# Reading the interface between a nanobody and a ParA family protein

The target is a ParA family protein from Leptospira, possibly a single domain of it: MKIITVASLKGGVGKTTLSIFLSLALQSAKKKILAIDLDHNNNLTDFFLRDEEVDTIQEKSIGRVLKGALPIQESIFKSPLNVDIIPSVPELSQIAFELLFDTAAPLRFDSMLRNLKYDFVLIDTPPAISFELSCGLHVADTVLCPVGYSRWNIQGYSILESKVKRAGENKLFIGVPSSVTDKRVETLREGGLSLTKALIHKSEAIATASDSGKPLKEGSTSAEEFRILAKEIAKI

The starting binder is a nanobody (VHH): QLQLVESGGGLVQAGGSMRLSCAASGTISDYAIGWHRQAPGKQRELVAKIDDAFTLYDDSVKGRFTISRDNTKNTVYLQMNSLKVEDTAVYYCAAATADFFEGTYWGQGTQVTVSS

Predicted structure:
């Protein structure tokens, strides 16, 4: 079982989009996938569990698992898109504060995850340094960072790379060229970053599918780019 | 490296009040600050904590203790009212960021003794 954490220190760079569509691409490759929403903005949850009762999501959210109030197996939802999910709620930020001085909390989370039977676990984290990010980095085998446009993406990448190294020596940290043009990819690859060969071009189809809670159209350029990325990530 | 110095402890009668201060050597706005206490022969336990958004109290002190912060003075306070003999402990100030891998900074502690 491989745990993949998707992280970025900047919002709006395709972090949750990467989490969604990489999960779906891996599932299409006949992999058993668990998605975990560690972001209190809960966009991953909104995509996969749009029709689920709010009270049920709150009672079975990741925050309750992290507090030890709920067994992790009881927090797993079957989504309509055949990606299992542990949801988040806005209250996760308060629960994270409640756990801040609990230095064993990331260790307990890792232990809970390692008892599950999935091919891949994908974790979506907030776009900030946080308790949730620390948990996601601690449990990860691989950390994926979407990189796109600017010098501040490179600064955020370097800060995150440093935190991944502090979380463990055996963790892989790799950038995914996301929401890019061909010209931007050339610039990114010259910058000395560790990047995937796969890339995700800027496309309105990705935003439309994300906003509507639907998969990308089969055979589309964007769907094929995520399939190529999934194939690369599966071989790591 | 952030350094923390507690003050304000001492001897007080049951039912009395006391205010603890935790002075930091630098900016505390990026830290969560907690007051912990350790009674003789017991494990250290959280009493109260504060960051820029939230406060939290142990159930044993709710309604009696109030944590507050002054970022301009880099100081956190613990107002302790209606003190009980059970509140007798060494009180420690602690600071942590959200990044668990940075660790926790601890003060030296200040003794609070509540006499019956």
């Amino acid at each position: 079982m491989k745990i993949i954490t998707v992280a970025s220190l900047k919002g709006g760079v395709g972090k949750t989009t990467l989490s969604i569509f990489l999960s779906l691409a891996l599932q299409s490759a006949k992999k058993k996938i668990l998605a975990i929403d560690l972001d209190h903005n809960n966009n991953l949850t909104d995509f996969f569990l749009r029709d689920e009762e709010v009270d049920t999501i709150q009672e079975k959210s990741i925050g309750r698992v992290l507090k030890g109030a709920l067994p992790i197996q009881e927090s797993i939802f079957k989504s309509p898109l055949n990606v299992d999910i542990i949801p988040s709620v806005p209250e996760l930020s308060q629960i994270a504060f409640e756990l801040l001085f609990d230095t064993a909390a990331p260790l307990r989370f890792d232990s809970m995850l390692r008892n599950l039977k999935y091919d891949f676990v994908l974790i979506d984290t907030p776009p900030a340094i946080s308790f949730e990010l620390s948990c996601g980095l601690h449990v990860a085998d691989t950390v994926l960072c979407p990189v796109g446009y600017s010098r501040w993406n490179i600064q955020g990448y370097s800060i995150l790379e440093s935190k991944v190294k502090r979380a463990g020596e055996n963790k892989l940290f790799i950038g995914v060229p996301s929401s890019v043009t061909d010209k931007r990819v050339e610039t990114l690859r010259e910058g000395g970053l560790s990047l995937t060969k796969a890339l995700i071009h800027k496309s309105e189809a990705i935003a439309t599918a994300s906003d509507s809670g639907k998969p990308l159209k089969e055979g589309s350029t964007s769907a094929e780019e995520f399939r190529i990325l999934a194939k690369e990530i599966a071989k790591i | 490296q952030l350094q923390l110095v507690e003050s304000g402890g001492g001897l007080v009668q049951a039912g009395g009040s006391m205010r603890l201060s935790c002075a930091a050597s630098g900016t505390i706005s990026d830290y969560a600050i907690g007051w912990h206490r350790q009674a003789p022969g017991k494990q250290r336990e959280l009493v109260a904590k504060i960051d820029d958004a939230f406060t939290l109290y142990d159930d044993s002190v709710k309604g009696r203790f109030t944590i507050s912060r002054d970022n301009t003075k880099n100081t956190v306070y613990l107002q302790m009212n209606s003190l009980k003999v059970e509140d007798t402990a060494v009180y420690y100030c602690a600071a942590a960021t959200a990044d668990f891998f940075e660790g926790t900074y601890w003060g030296q502690g200040t003794q609070v003794t509540v006499s019956s």

Residues are numbered sequentially along each chain, without an antibody numbering scheme. However plausible they look, the structures and binding effects described here are computed predictions, and none has been measured.

One side of the site is a largely hydrophobic stretch of the target that includes Phe97, Leu100, Phe101 and Pro106. The nanobody's CDR2 lies against target Phe97, while framework and CDR3 residues surround target Phe101. CDR3 then runs past target Ser134 and His138 to a basic edge formed by Lys163 and Arg166. Each mutant is compared with the baseline, the best design so far, which at first is the starting nanobody.

## CDR2 and CDR3 along the hydrophobic stretch

D51I with F100H is predicted to be strongly deleterious. In the baseline, binder Asp51 rests against target Phe97, and binder Phe100 meets target Pro106 while its backbone hydrogen bonds to target Ser134. The mutant cannot be placed reliably on the target. A polar histidine may suit the proline surface poorly, but either mutation could be responsible.

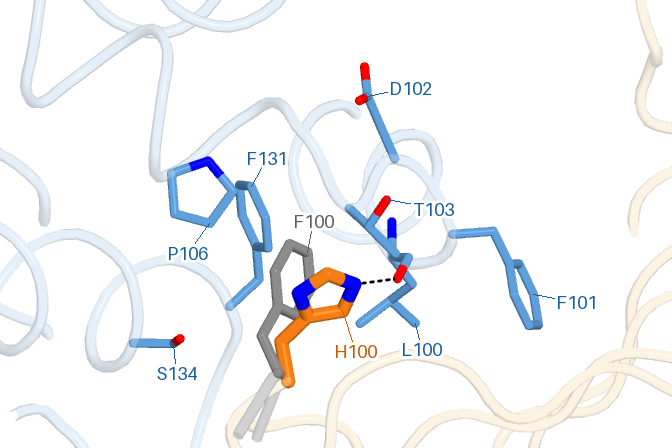
F100H near target Pro106, Phe131 and Ser134, with the old side chain in gray, the new one in orange and target residues in blue. The close-ups each come from a single predicted structure, whose polar contacts are dashed; the text counts only contacts that most of the models share.

F100I alone is predicted to be beneficial, and it becomes the baseline. Binder Ile100 keeps the contact with target Pro106 and the backbone hydrogen bond, and now also packs against target Phe131 and Ser134. A compact, branched hydrophobic side chain seems to fit here better than a flat ring.

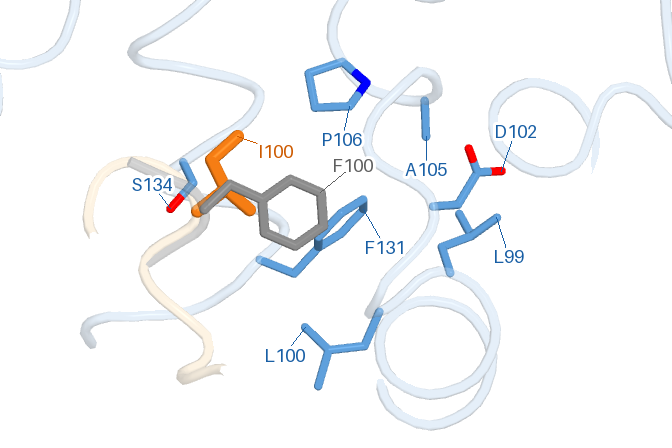
F100I among target Leu100, Pro106, Phe131 and Ser134.

The mutant carrying T55I and A96F is expected to be a much weaker binder. Binder Thr55 only grazes target Phe97, whereas binder Ala96 sits directly against target Phe101. A phenyl ring may not fit where that methyl group lies, though the paired mutations and an uncertain mutant structure leave this unproven.

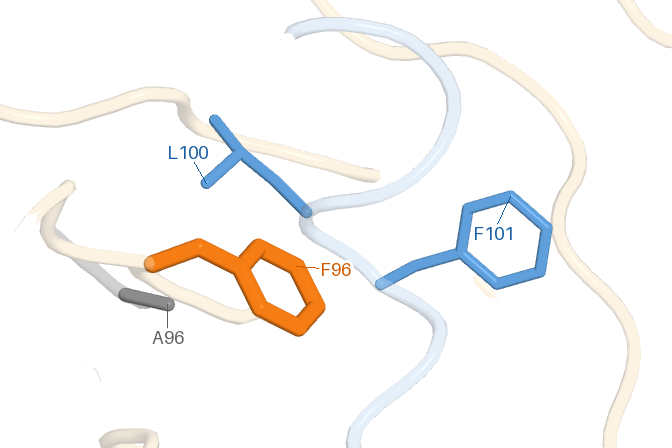
A96F beside target Leu100 and Phe101.

Together, D51N and E102A are predicted to be neutral, so the baseline stays. Binder Asn51 lies against target Phe97 just as the similarly shaped aspartate does. Binder Glu102, which forms a salt bridge with target Arg166 in the starting design, only brushes it in this baseline, and alanine makes no lasting contact. Neither negative charge appears essential.

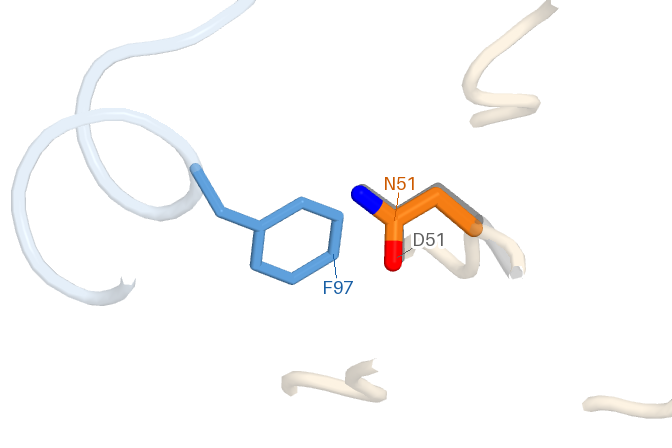
D51N next to target Phe97.

## The charged contacts and CDR1

For K49W with D99E, the predicted effect is strongly deleterious. Binder Lys49 hydrogen bonds to the backbone of target Phe97, Glu98 and Leu100 and leans on target Phe101, while binder Asp99 forms a salt bridge with target Lys163. Tryptophan lacks lysine's flexible reach to backbone carbonyls, and glutamate carries its charge farther out than aspartate. Either could explain why no dependable complex emerges.

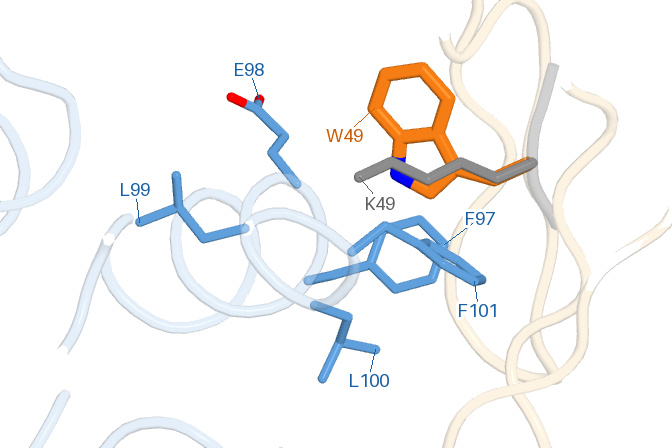
K49W alongside the target stretch from Phe97 to Phe101.

Combining A32V and D99T gives what is expected to be a far weaker binder. Binder Ala32 lies at the fringe of target Leu100 and Phe101, and valine adds bulk there. Threonine at binder position 99 removes the charge that pairs with target Lys163. That loss is a plausible cause, but the mutant's placement is too uncertain to show it.

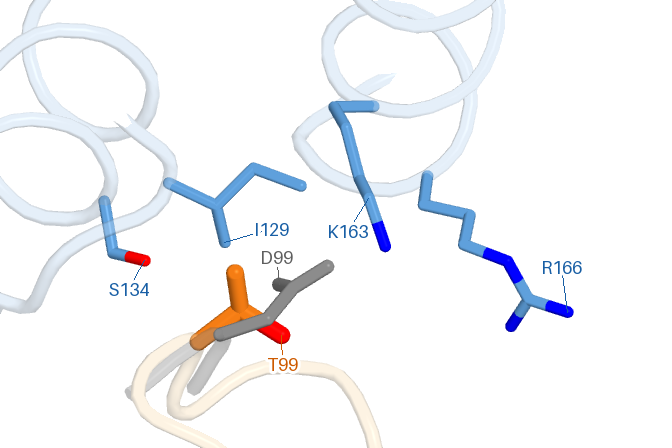
D99T with target Ile129, Ser134, Lys163 and Arg166.

I33L with T97I is predicted to be deleterious. Before and after mutation, binder residue 33 only skims target Phe101, and binder residue 97 does the same with target Leu100. The contacts do not explain the decline.

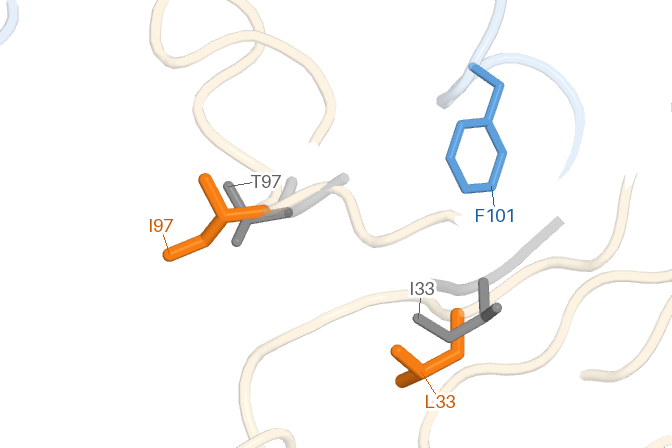
I33L and T97I, shown with target Phe101.

G34L paired with D99N is predicted to be highly deleterious. Binder Gly34 makes slight contact with target Phe101, and leucine may need more room than a glycine site offers. Asparagine at binder position 99 cannot form the salt bridge to target Lys163. The modelled complex is unreliable, and this mutant does not separate the two effects.

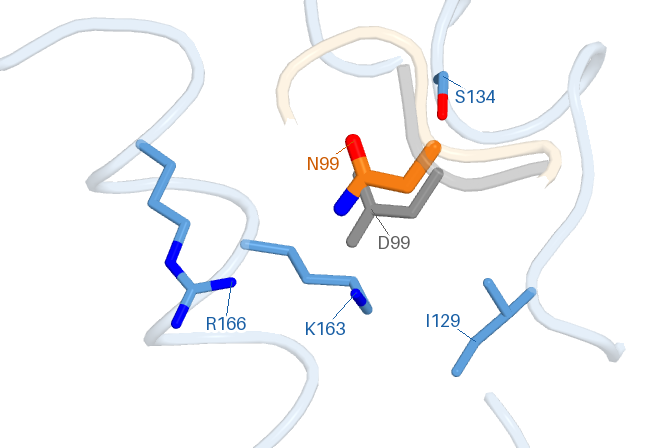
D99N in the neighbourhood of target Ser134, Lys163 and Arg166.

With G34V and E102Y, the nanobody is expected to be a much weaker binder. The original residues make only marginal contact, binder Gly34 with target Phe101 and binder Glu102 with target Arg166, yet the mutant has no well-defined position on the target. Since the glutamate appeared dispensable earlier, added bulk at either position is a likelier cause than lost charge.

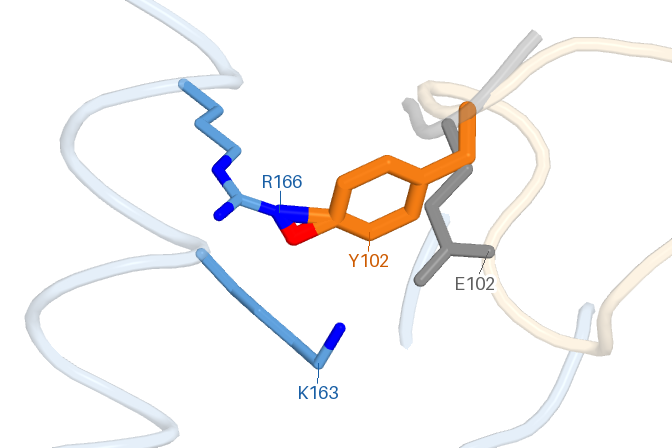
E102Y near target Lys163 and Arg166.

A32R plus G34T is predicted to be strongly deleterious. Two small binder residues bordering target Phe101 become larger and more polar, and the new contacts cannot be assigned. Arginine would bring a charge to a hydrophobic surface. Leucine, valine and threonine at binder position 34 have each accompanied a large loss, which suggests little space there, although none was tested alone.

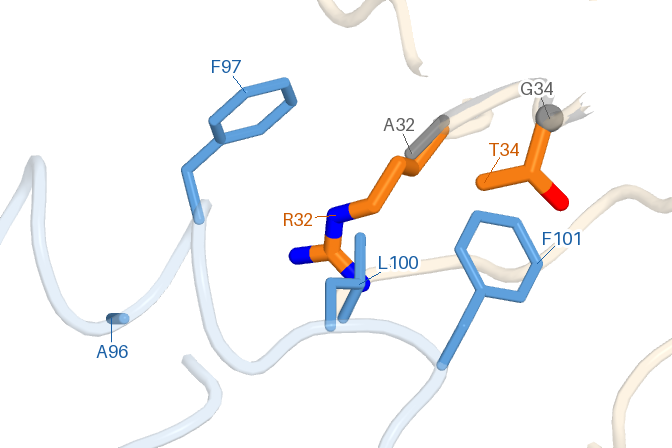
A32R and G34T laid onto the baseline's pose, near target Phe97, Leu100 and Phe101.

## CDR3 around target Ser134 and Lys163

The D99E and I100M mutant is expected to be a far weaker binder. Both mutations look conservative, but glutamate lengthens the side chain that pairs with target Lys163, and methionine gives up the branched shape that fits against target Pro106, Phe131 and Ser134. Geometry may matter as much as chemical class, though there is no trustworthy structure to show which change is at fault.

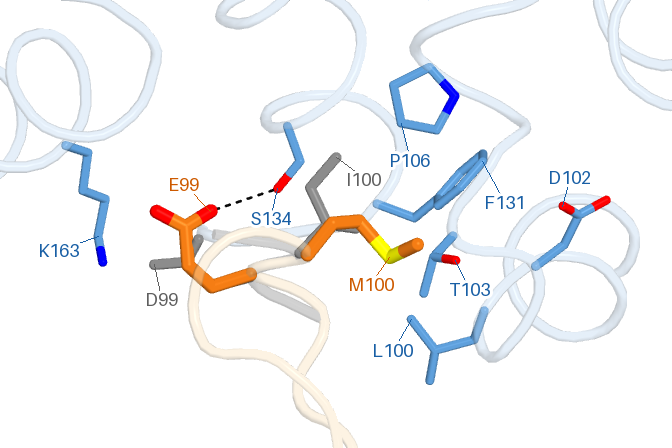
D99E and I100M with target Pro106, Phe131, Ser134 and Lys163.

On its own, D99N is predicted to be strongly deleterious. Asparagine is nearly the same size as binder Asp99 but lacks the charge for the salt bridge with target Lys163, and the complex is no longer modelled with confidence. This points to the charge as important. The mutation could also account for the earlier result with G34L, which weakens the evidence against that leucine.

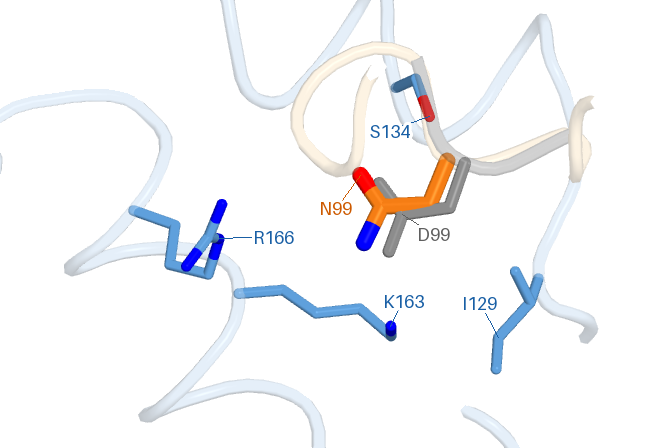
D99N shown with target Ile129, Ser134, Lys163 and Arg166.

A98G with T104I is expected to make a stronger binder, and both mutations enter the baseline. Binder Gly98 loses alanine's packing against target Ser130, keeps the backbone hydrogen bond to target Ser134 and gains a backbone-to-backbone hydrogen bond with target Phe131. Binder Ile104 meets target Phe101 as threonine did, but with a wholly nonpolar side chain. The gain could come from a closer approach of the loop, a better match to the ring, or both.

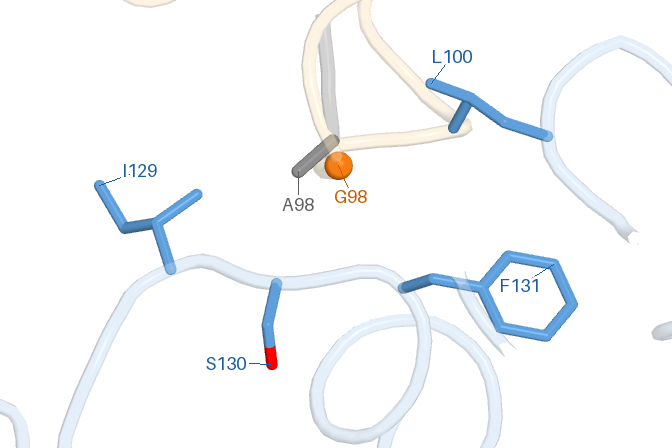
A98G beside target Leu100, Ile129, Ser130 and Phe131.

Introducing D99L and E102R is predicted to be severely deleterious. In this baseline, binder Asp99 forms salt bridges with target Lys163 and Arg166, and binder Glu102 lightly contacts that arginine. The mutant removes both acids and adds a positive charge near the basic edge. Lost attraction and new repulsion are reasonable explanations, although its bound arrangement remains unresolved.

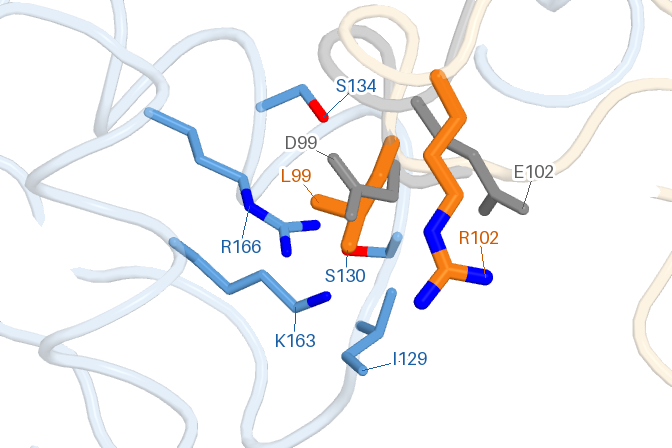
D99L and E102R near target Ser134, Lys163 and Arg166.

## The edge of CDR2 and the surface around target His138

I50T with F101W is predicted to be beneficial, and the pair is carried forward. Binder residue 50 scarcely reaches target Phe97 in either form. Binder Trp101 retains phenylalanine's contacts with target Ser134, Leu137, His138 and Ala167, and adds packing and a backbone hydrogen bond to target Arg166. Elsewhere, binder Leu56 eases off target Phe97, and target Phe131 loses its hydrogen bond with binder Gly98 and its packing with binder Ile100. The larger ring's reach may outweigh those losses, but a contribution from I50T cannot be excluded.

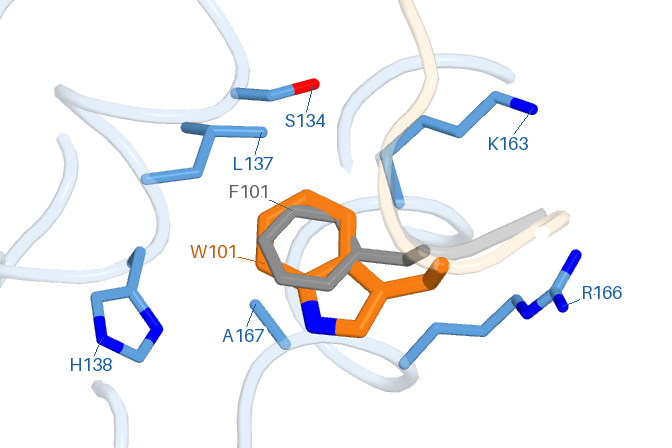
F101W among target Ser134, Leu137, His138, Arg166 and Ala167.

The L56Y mutant is expected to be a weaker binder, and the baseline keeps its leucine. Binder Leu56 only grazes target Phe97 and Glu98, whereas tyrosine packs against that phenylalanine, and binder Ile100 regains its contact with target Phe131. These gains do not explain the result, and they show that added contact need not improve predicted binding.

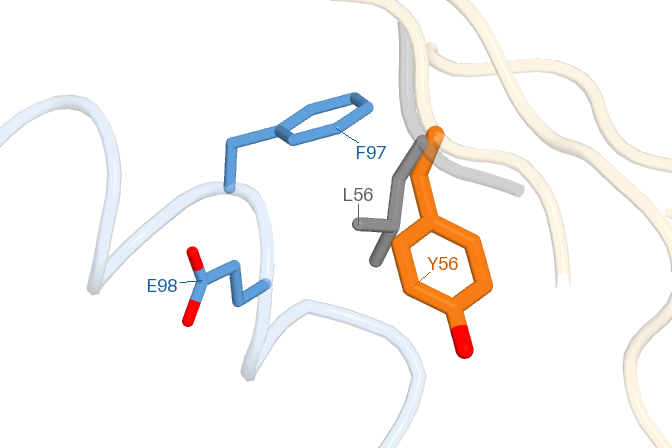
L56Y beside target Phe97 and Glu98.

## The interface as a whole

The best design carries I50T, A98G, F100I, F101W and T104I. Its interface is modelled with confidence, and it is expected to be a much stronger binder than the starting nanobody.

Its sequence is: QLQLVESGGGLVQAGGSMRLSCAASGTISDYAIGWHRQAPGKQRELVAKTDDAFTLYDDSVKGRFTISRDNTKNTVYLQMNSLKVEDTAVYYCAAATGDIWEGIYWGQGTQVTVSS

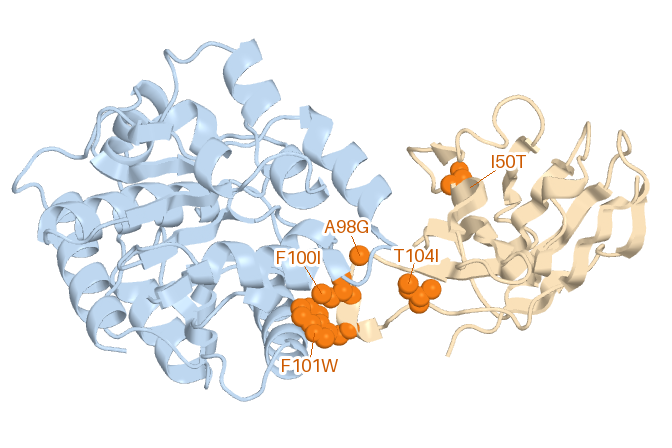
The whole final complex, with the target in pale blue, the binder in pale orange and the side chains that differ from the start as orange spheres.

Along the hydrophobic stretch, the predictions favor enclosing target Phe101 with binder His36, Ala94, Ala96 and Ile104. Binder Lys49 supplies hydrogen bonds to the backbone of target Phe97 and Glu98, while the ring of binder Phe54 and an aspartate or asparagine at position 51 cover target Phe97.

In the binder's CDR3, they favor a short acid at position 99 facing target Lys163, and a branched hydrophobic residue at 100 against target Pro106. Glycine at binder position 98 and tryptophan at 101 are also favored, though each arrived with another mutation. The backbone at binder positions 98 and 100 holds target Ser134, and the tryptophan spans the surface from target Leu137 to Ala167.

The clearest changes to avoid in the binder are removing the charge of Asp99 and placing tyrosine at position 56. On the less direct evidence of paired mutations, the predictions also favor keeping Lys49, leaving positions 32, 34 and 96 small, and keeping positive charge away from the target's basic edge.